# Designing a minibinder against a Lokiarchaeota insulinase family protein

A tyrosine juts from a helix at this binding site, offering an aromatic face beside a methionine and the exposed edge of a β-sheet. The target is an insulinase family protein from a Candidatus Lokiarchaeota archaeon, and its partner is a 93-residue minibinder. All structures and binding outcomes here are computed, and none has been measured.

Target sequence: MPEGLLLLHFNNRSGIEILDKHPKEIASRISKKTLLQVYNMHQYSRQEGTAWLNLESINFISYYSGPSSNYFVVLILNILEDPEDFEKEIEVIAQKVLNNLDSGQENGYLPIAALRELELA

Starting binder: NKSRIGFQGMTEREFLPLMVAMMVAFHIADKYGYSEEERKRLEKELYEKLKKIKGENADEKVLELAKEFLKKHGAESEELIKKIKEFIEVQNQ

In silico complex, binder last:
């Protein structure tokens, strides 16, 4: 079962930042190093798409919205989980999160529909 | 066309040279309009050299080899070298 969901944004002025997270407690597990690893996995292709990284201390899969908007929807995985197993799931979650951003974010950045997908993973 | 990039089954020590190789290969490929296949070939070539670098001054030698590889391919970039240096510094934190 995934450990958490992050919404990140890259801003040229401020760099990579966390816009929202679930559960809120996941922040104690997320370092600046991890945020930069997510950013770096997507930066060089500069295309919308999916990236993953499973190292000794971090396991994530993330969806990047592309250089026009610079959003990252990140699923933080249990260290034993295979990130490629979540490739379709992150696309579904990211679609819900990104659509919520376009429609004005009535209940913050992470809509209930996206959190339900996380629970079903 | 959506990108699909991932790494697993490695240590953080193995990740650093692989990421540097990827940064350099994408830069060269962007400059000359190379295919994904050619970009991956460049990445592998550089990674095989970088992963052999060990010892006290490994980070500086990685940076110097990246500079040499960029020069060899006509793609020198002070901006890219700065980004690689910053990546290495963060990875060592």
């Amino acid at each position: 079962m995934p450990e958490g969901l992050l919404l990140l944004h890259f801003n040229n002025r401020s760099g990579i930042e966390i816009l929202d997270k679930h559960p809120k407690e996941i922040a104690s597990r997320i370092s600046k190093k991890t945020l930069l690893q997510v950013y770096n996995m997507h930066q060089y292709s500069r295309q919308e798409g999916t990236a993953w990284l499973n190292l000794e201390s971090i396991n994530f899969i993330s969806y990047y919205s592309g250089p026009s908007s610079n959003y990252f929807v990140v699923l933080i995985l249990n260290i034993l989980e295979d990130p490629e197993d979540f490739e379709k799931e992150i696309e579904v979650i990211a679609q819900k999160v990104l659509n919520n951003l376009d429609s004005g974010q009535e209940n913050g950045y992470l809509p209930i529909a996206a959190l339900r997908e996380l629970e079903l993973a | 066309n959506k990108s699909r990039i991932g790494f697993q089954g490695m240590t953080e020590r193995e990740f650093l040279p692989l990421m540097v190789a990827m940064m350099v290969a994408f830069h060269i490929a962007d400059k000359y309009g190379y295919s994904e296949e050619e970009r991956k070939r460049l990445e592998k070539e550089l990674y095989e050299k970088l992963k052999k670098i060990k010892g006290e001054n490994a980070d500086e030698k990685v940076l110097e080899l990246a500079k040499e590889f960029l020069k060899k391919h006509g793609a020198e970039s002070e901006e890219l070298i700065k980004k690689i240096k910053e990546f290495i510094e963060v990875q060592n934190q």

In the starting model, the binder's first strand extends the target's sheet through backbone hydrogen bonds from Ser3, Ile5 and Phe7. Its first helix covers target Met41, Tyr44 and Leu55, and its fourth reaches target Lys33 and Leu36. Each design makes substitutions in the baseline, the best binder so far, and is compared with it.

## The first strand and neighbouring helices

Predicted affinity for the Asn1 to Ser variant stays about the same. At the binder's N-terminus, asparagine only grazes target Gln47 and Glu48, and serine grazes Gln47 alone, so there seems little to gain or lose. The starting binder remains the baseline.

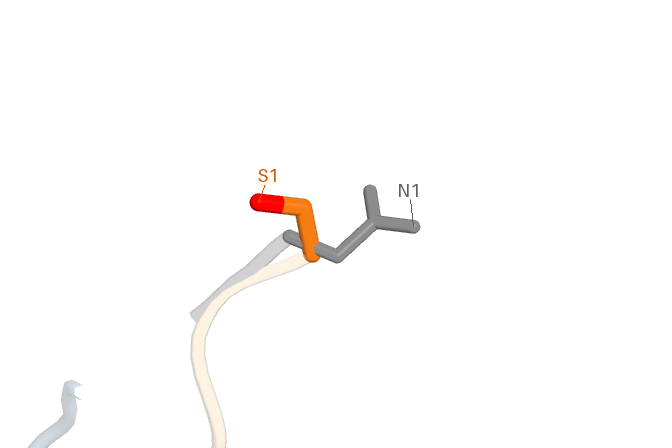
Binder Asn1 to Ser, with the old side chain gray and the new one orange; target residues, blue in other close-ups, are too distant to appear. Each close-up shows one of several predicted models, with close polar atoms joined by dashes; the text goes by what most predictions agree on, which may be fewer bonds.

Gln8 to Asn with Met19 to Phe is flagged as probably tighter than the baseline in the prediction. On the strand, Asn8 keeps glutamine's hydrogen bond to target Glu84 and its contact with Pro83, and adds hydrogen bonds to target Asn54 and Asp82. On the first helix, Phe19 lies against target Asn40 and Met41, where methionine met Asn40 and Tyr44. The shorter amide and the aromatic ring could each contribute, and both are carried forward.

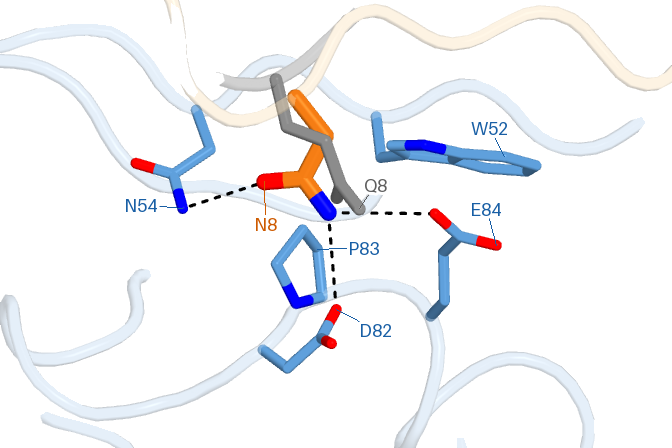
Binder Gln8 to Asn among target Trp52, Asn54, Asp82, Pro83 and Glu84.

Compared with the baseline, Arg4 to Tyr with Glu12 to Asp computes as equivalent. Strand position 4 stays against target Trp52 and trades a salt bridge with target Glu87 for contact with target Thr50 and a hydrogen bond to target Glu91. In the first helix, the shorter Asp12 loses the salt bridge to target Lys33. Gains and losses may cancel, and neither substitution is kept.

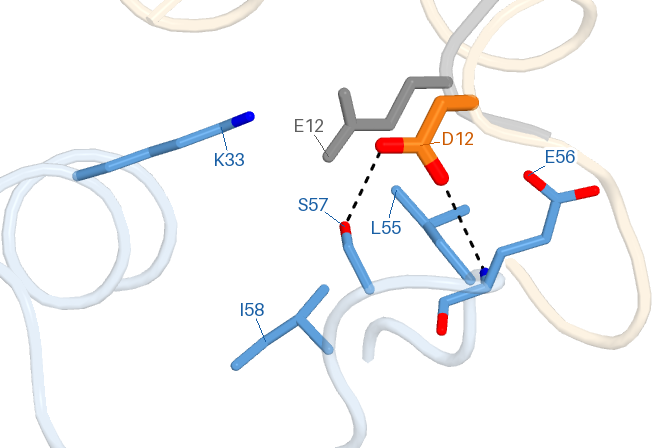
Binder Glu12 to Asp near target Lys33, Leu55, Glu56 and Ser57.

Against the target, the form with Phe19 to Trp and Val90 to Arg is predicted to perform far worse than the baseline. Trp19 leaves target Asn40 and Met41 to rest on Tyr44 and hydrogen-bond to it. In the fourth helix, Arg90 keeps valine's contact with target Leu36 but loses Gln37, and binder Gln91 loses its backbone hydrogen bond to target Lys33. Either larger side chain may fit poorly, and both are dropped.

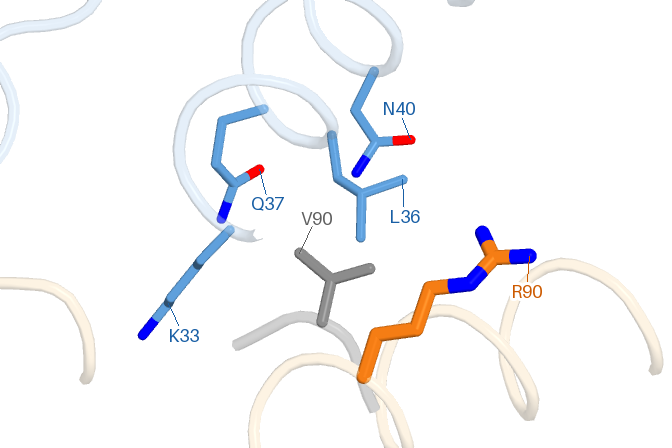
Binder Val90 to Arg beside target Lys33, Leu36, Gln37 and Asn40.

## Side chains along the paired strand

Ile5 to Val gives no real change in predicted binding. Both residues pair with target Thr50 and Trp52 through the backbone, which probably explains the tolerance, although binder Ser3 loses its hydrogen bond to target Ser45. Ile5 stays.

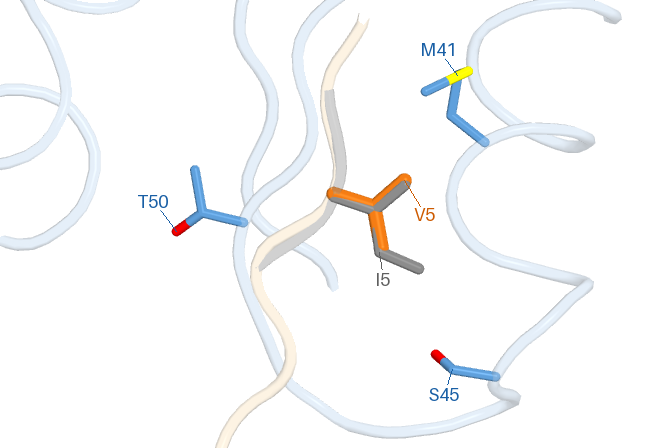
Binder Ile5 to Val near target Met41, Ser45 and Thr50.

The computed binding verdict on Asn8 to Phe is steady. Asparagine's hydrogen bonds give way to ring contacts with target Asn54, Asp82 and Pro83, while binder Arg4 gains a salt bridge to target Glu84. These may compensate for the lost polar network. The baseline keeps Asn8.

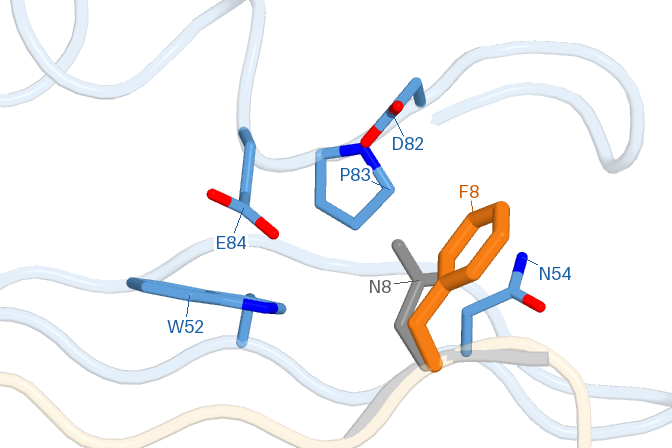
Binder Asn8 to Phe among target Asn54, Asp82, Pro83 and Glu84.

## Facing the target's helix

Predicted affinity for the Glu86 to Tyr variant goes down. This fourth-helix glutamate has no lasting contact with the target, whereas tyrosine reaches target Leu36, and binder Val90 loses touch with target Gln37. The added ring may disturb how the helix sits, and it is not kept.

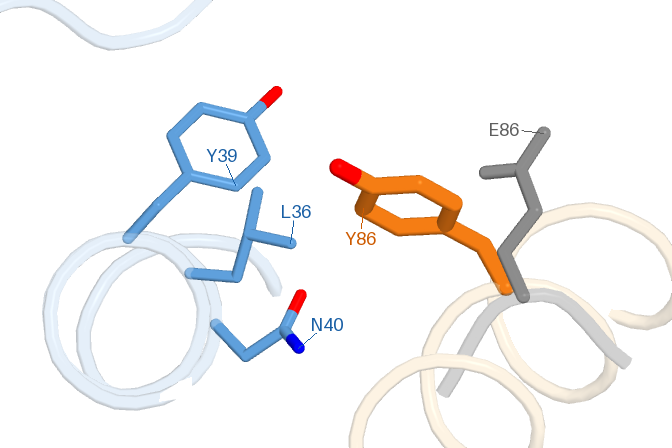
Binder Glu86 to Tyr beside target Leu36, Tyr39 and Asn40.

Modelling flags Phe26 to Gln with Gln93 to Glu as probably indistinguishable from the baseline. In the first helix, Gln26 preserves the contact with target Tyr44 and adds a hydrogen bond to it. At the binder's C-terminus, either residue only brushes target Lys33 and Leu36, with glutamate also skimming Lys32 but forming no salt bridge. The baseline is unchanged.

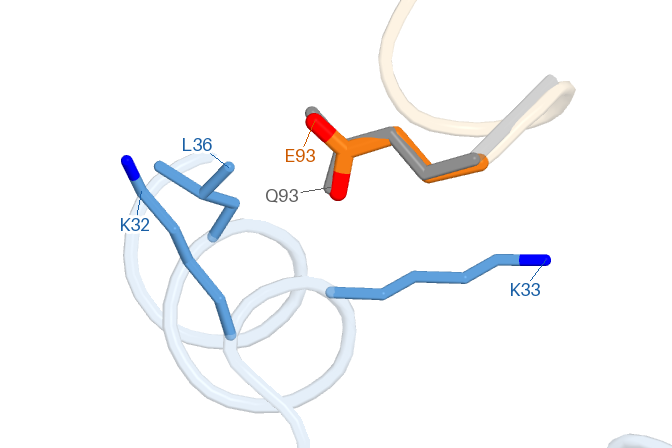
Binder Gln93 to Glu near target Lys32, Lys33 and Leu36.

Relative to the baseline, Gly6 to Ala with Phe19 to Tyr computes as worse. On the strand, Ala6 presses on target Trp52, which glycine hardly reaches. Tyr19 hydrogen-bonds to the backbone of target Asn40 and meets Tyr44, but both it and binder Phe15 lose target Met41. Uncovering that hydrophobic side chain is a plausible cost, though the effects of the two substitutions cannot be separated. Both are dropped.

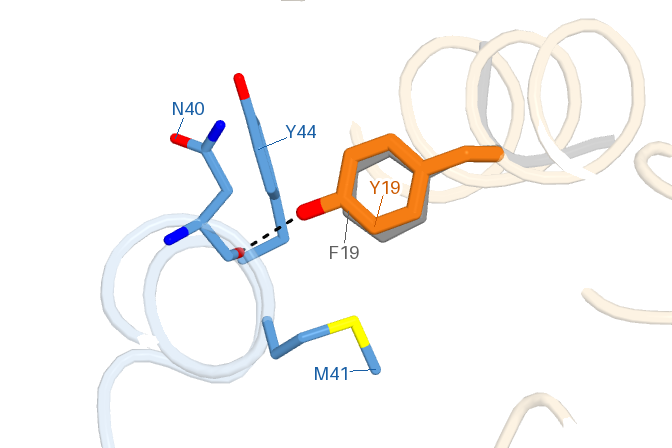
Binder Phe19 to Tyr beside target Asn40, Met41 and Tyr44.

The Phe87 to Leu form is expected to perform worse against the target than the baseline. Leucine sits against target Asn40, whereas this fourth-helix phenylalanine only skims Gln37 and Asn40. The contacts do not explain the decline, and binder Phe87 stays.

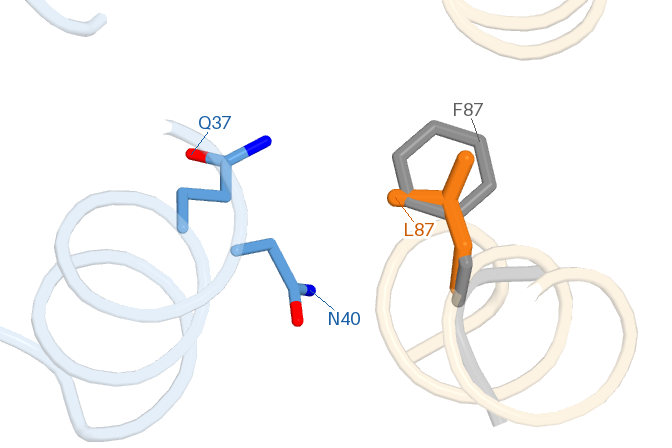
Binder Phe87 to Leu near target Gln37 and Asn40.

## The sheet edge and adjoining loop

Ile5 to Arg leaves predicted binding essentially unchanged. Backbone pairing with target Thr50 and Trp52 survives even with a long, charged side chain, again suggesting that the main chain matters most here. Arginine is not adopted.

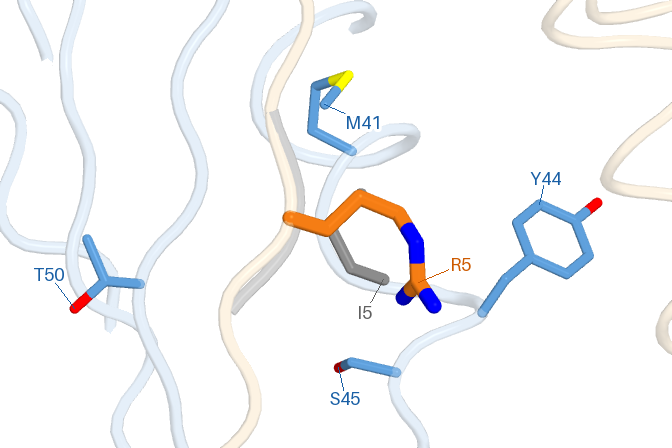
Binder Ile5 to Arg near target Met41, Tyr44, Ser45 and Thr50.

For Asn8 to Ile with Thr11 to His, the computed verdict is sharply worsened binding. Ile8 contacts target Trp52, Asn54, Pro83 and Glu84 without asparagine's hydrogen bonds, while loop position 11 touches target Glu56 before and after. Phe8 gives up the same bonds at no evident cost, so their loss alone is an unlikely explanation. Isoleucine's branched shape or the histidine could be responsible, and neither is kept.

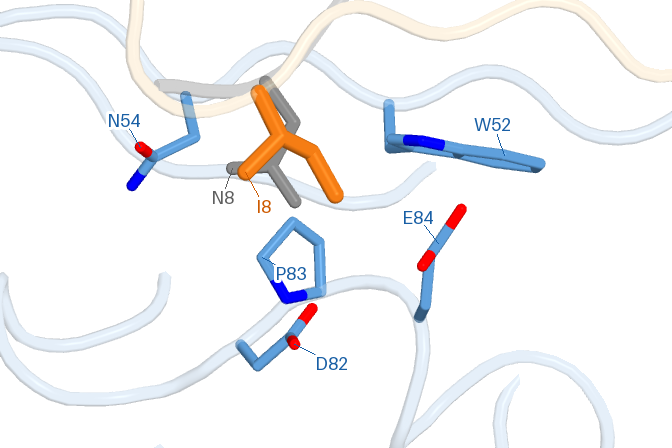
Binder Asn8 to Ile among target Trp52, Asn54, Asp82, Pro83 and Glu84.

## Around target Met41 and Tyr44

Predicted affinity for the Phe26 to His variant goes up. The smaller, more polar ring still rests on target Tyr44. Binder Met23 leaves that tyrosine, and binder Ile5 settles against target Met41, Tyr44 and Ala51. Closer seating of the strand may help, but the Gln26 design gains similar Ile5 contacts, apart from Ala51, without improving, so this is at most a partial explanation. His26 joins Asn8 and Phe19 in the baseline.

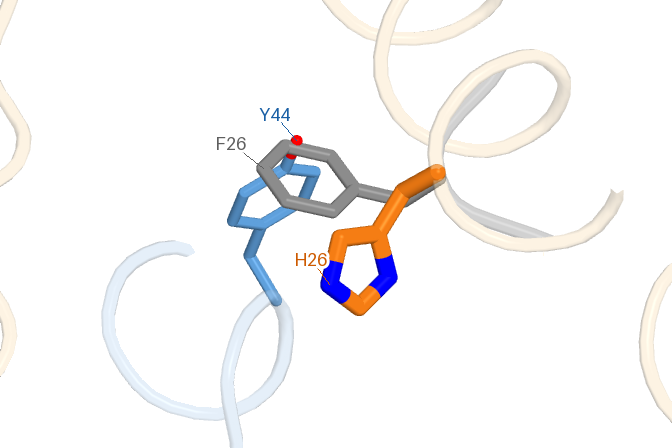
Binder Phe26 to His beside target Tyr44.

Phe19 to Met is flagged by the prediction as probably far looser than the baseline. Restoring the starting residue keeps contact with target Tyr44 but gives up Met41. Binder Ile5 also loses target Tyr44, and binder Phe87 loses target Asn40. This design isolates the value of Phe19, whose rigid ring may fill the space better than a flexible chain. Phe19 stays.

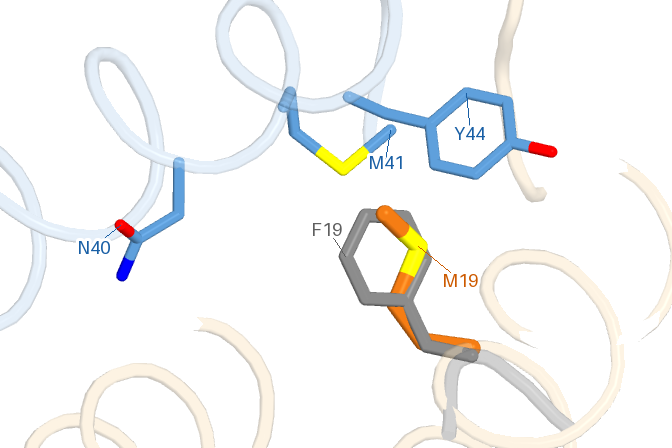
Binder Phe19 to Met beside target Asn40, Met41 and Tyr44.

## From the N-terminus to the first helix

Set against the baseline, Gly6 to Pro computes as far worse. Proline turns a glancing contact with target Trp52 into a firm one, while binder Ser3 loses its hydrogen bond to target Ser45. Proline restricts the backbone and lacks an amide hydrogen, so it may strain the strand even though pairing with the target persists. Gly6 is retained.

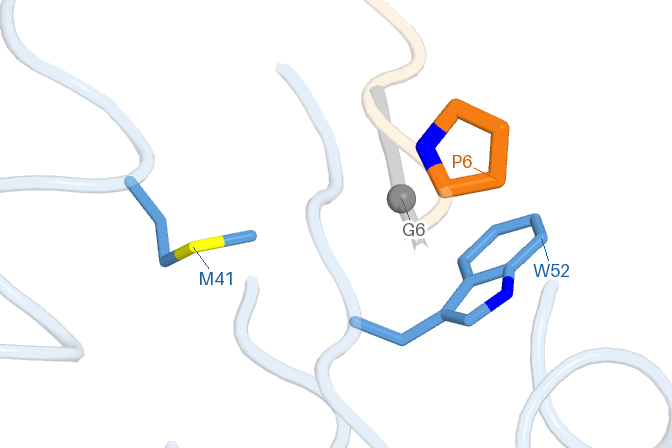
Binder Gly6 to Pro near target Met41 and Trp52.

On the present baseline, the Asn1 to Ser form is predicted to perform on a par with its parent. Asparagine makes no stable contact and serine merely brushes target Gln47, as befits a peripheral position. Asn1 stays.

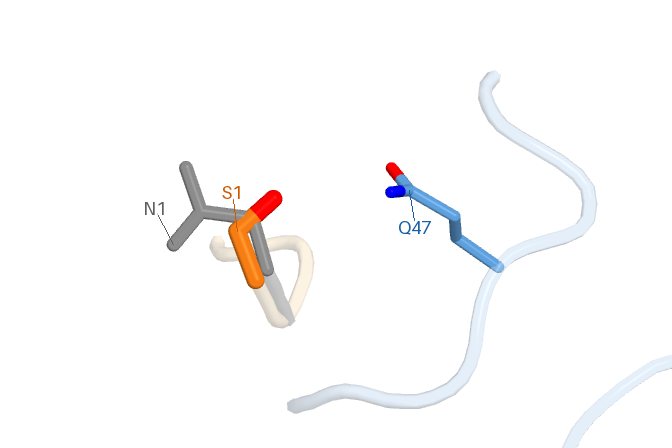
Binder Asn1 to Ser near target Gln47.

Asn8 to Glu with Phe19 to Met makes a far worse predicted binder. Glu8 loses asparagine's hydrogen bonds and brings negative charge close to target Asp82 and Glu84, while Met19 here keeps contact with both target Met41 and Tyr44. Repulsion is plausible, but Met19 alone already carries a large penalty, so glutamate's share is unknown. Neither is kept.

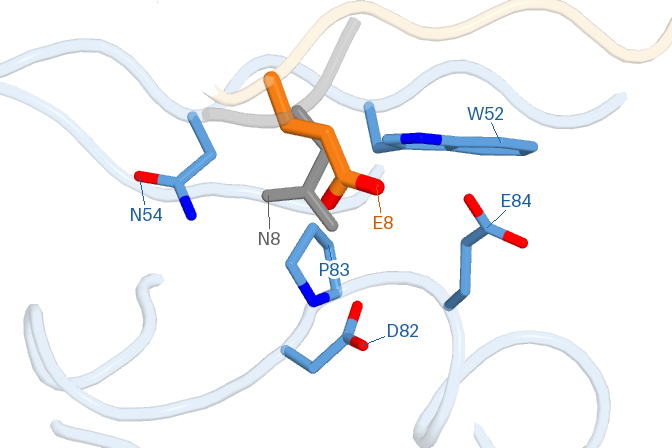
Binder Asn8 to Glu among target Asn54, Asp82, Pro83 and Glu84.

## The whole interface

The best design overall carries Gln8 to Asn, Met19 to Phe and Phe26 to His. It is predicted to bind far better than the starting binder, and its interface is modelled with confidence.

Final binder: NKSRIGFNGMTEREFLPLFVAMMVAHHIADKYGYSEEERKRLEKELYEKLKKIKGENADEKVLELAKEFLKKHGAESEELIKKIKEFIEVQNQ

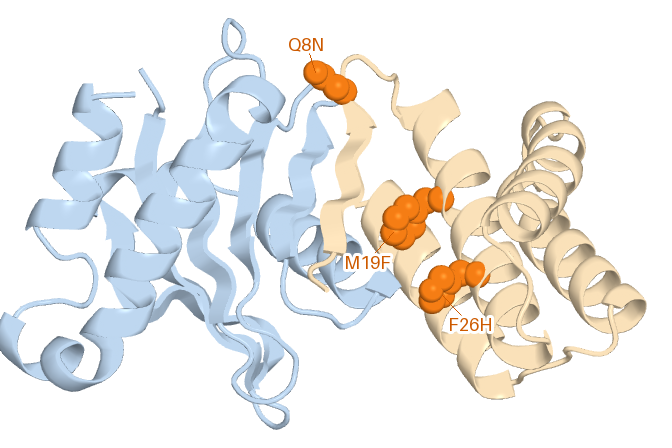
The final complex, with the target pale blue, the binder pale orange and the side chains that differ from the start as orange spheres.

The predictions favor a binder strand whose positions 3, 5 and 7 pair with the target's backbone from Glu48 to Asn54. Position 5 accepts isoleucine, valine or arginine, while position 6 does best as glycine among the designs tried and poorly as proline. At position 8, asparagine complements target Asn54, Asp82 and Glu84, though phenylalanine does about as well. Isoleucine and glutamate there are suspect, but appear only alongside other substitutions.

On the first helix, the predictions favor Phe19 over target Met41, next to binder Phe7 and Phe15, and histidine at position 26 against target Tyr44. Methionine at 19 is clearly disfavored, and tyrosine and tryptophan fare poorly in paired substitutions. On the fourth helix, they favor keeping binder Glu86, Phe87 and Val90, and avoiding tyrosine at 86, leucine at 87 and possibly arginine at 90. An extra contact with the target does not by itself improve predicted binding.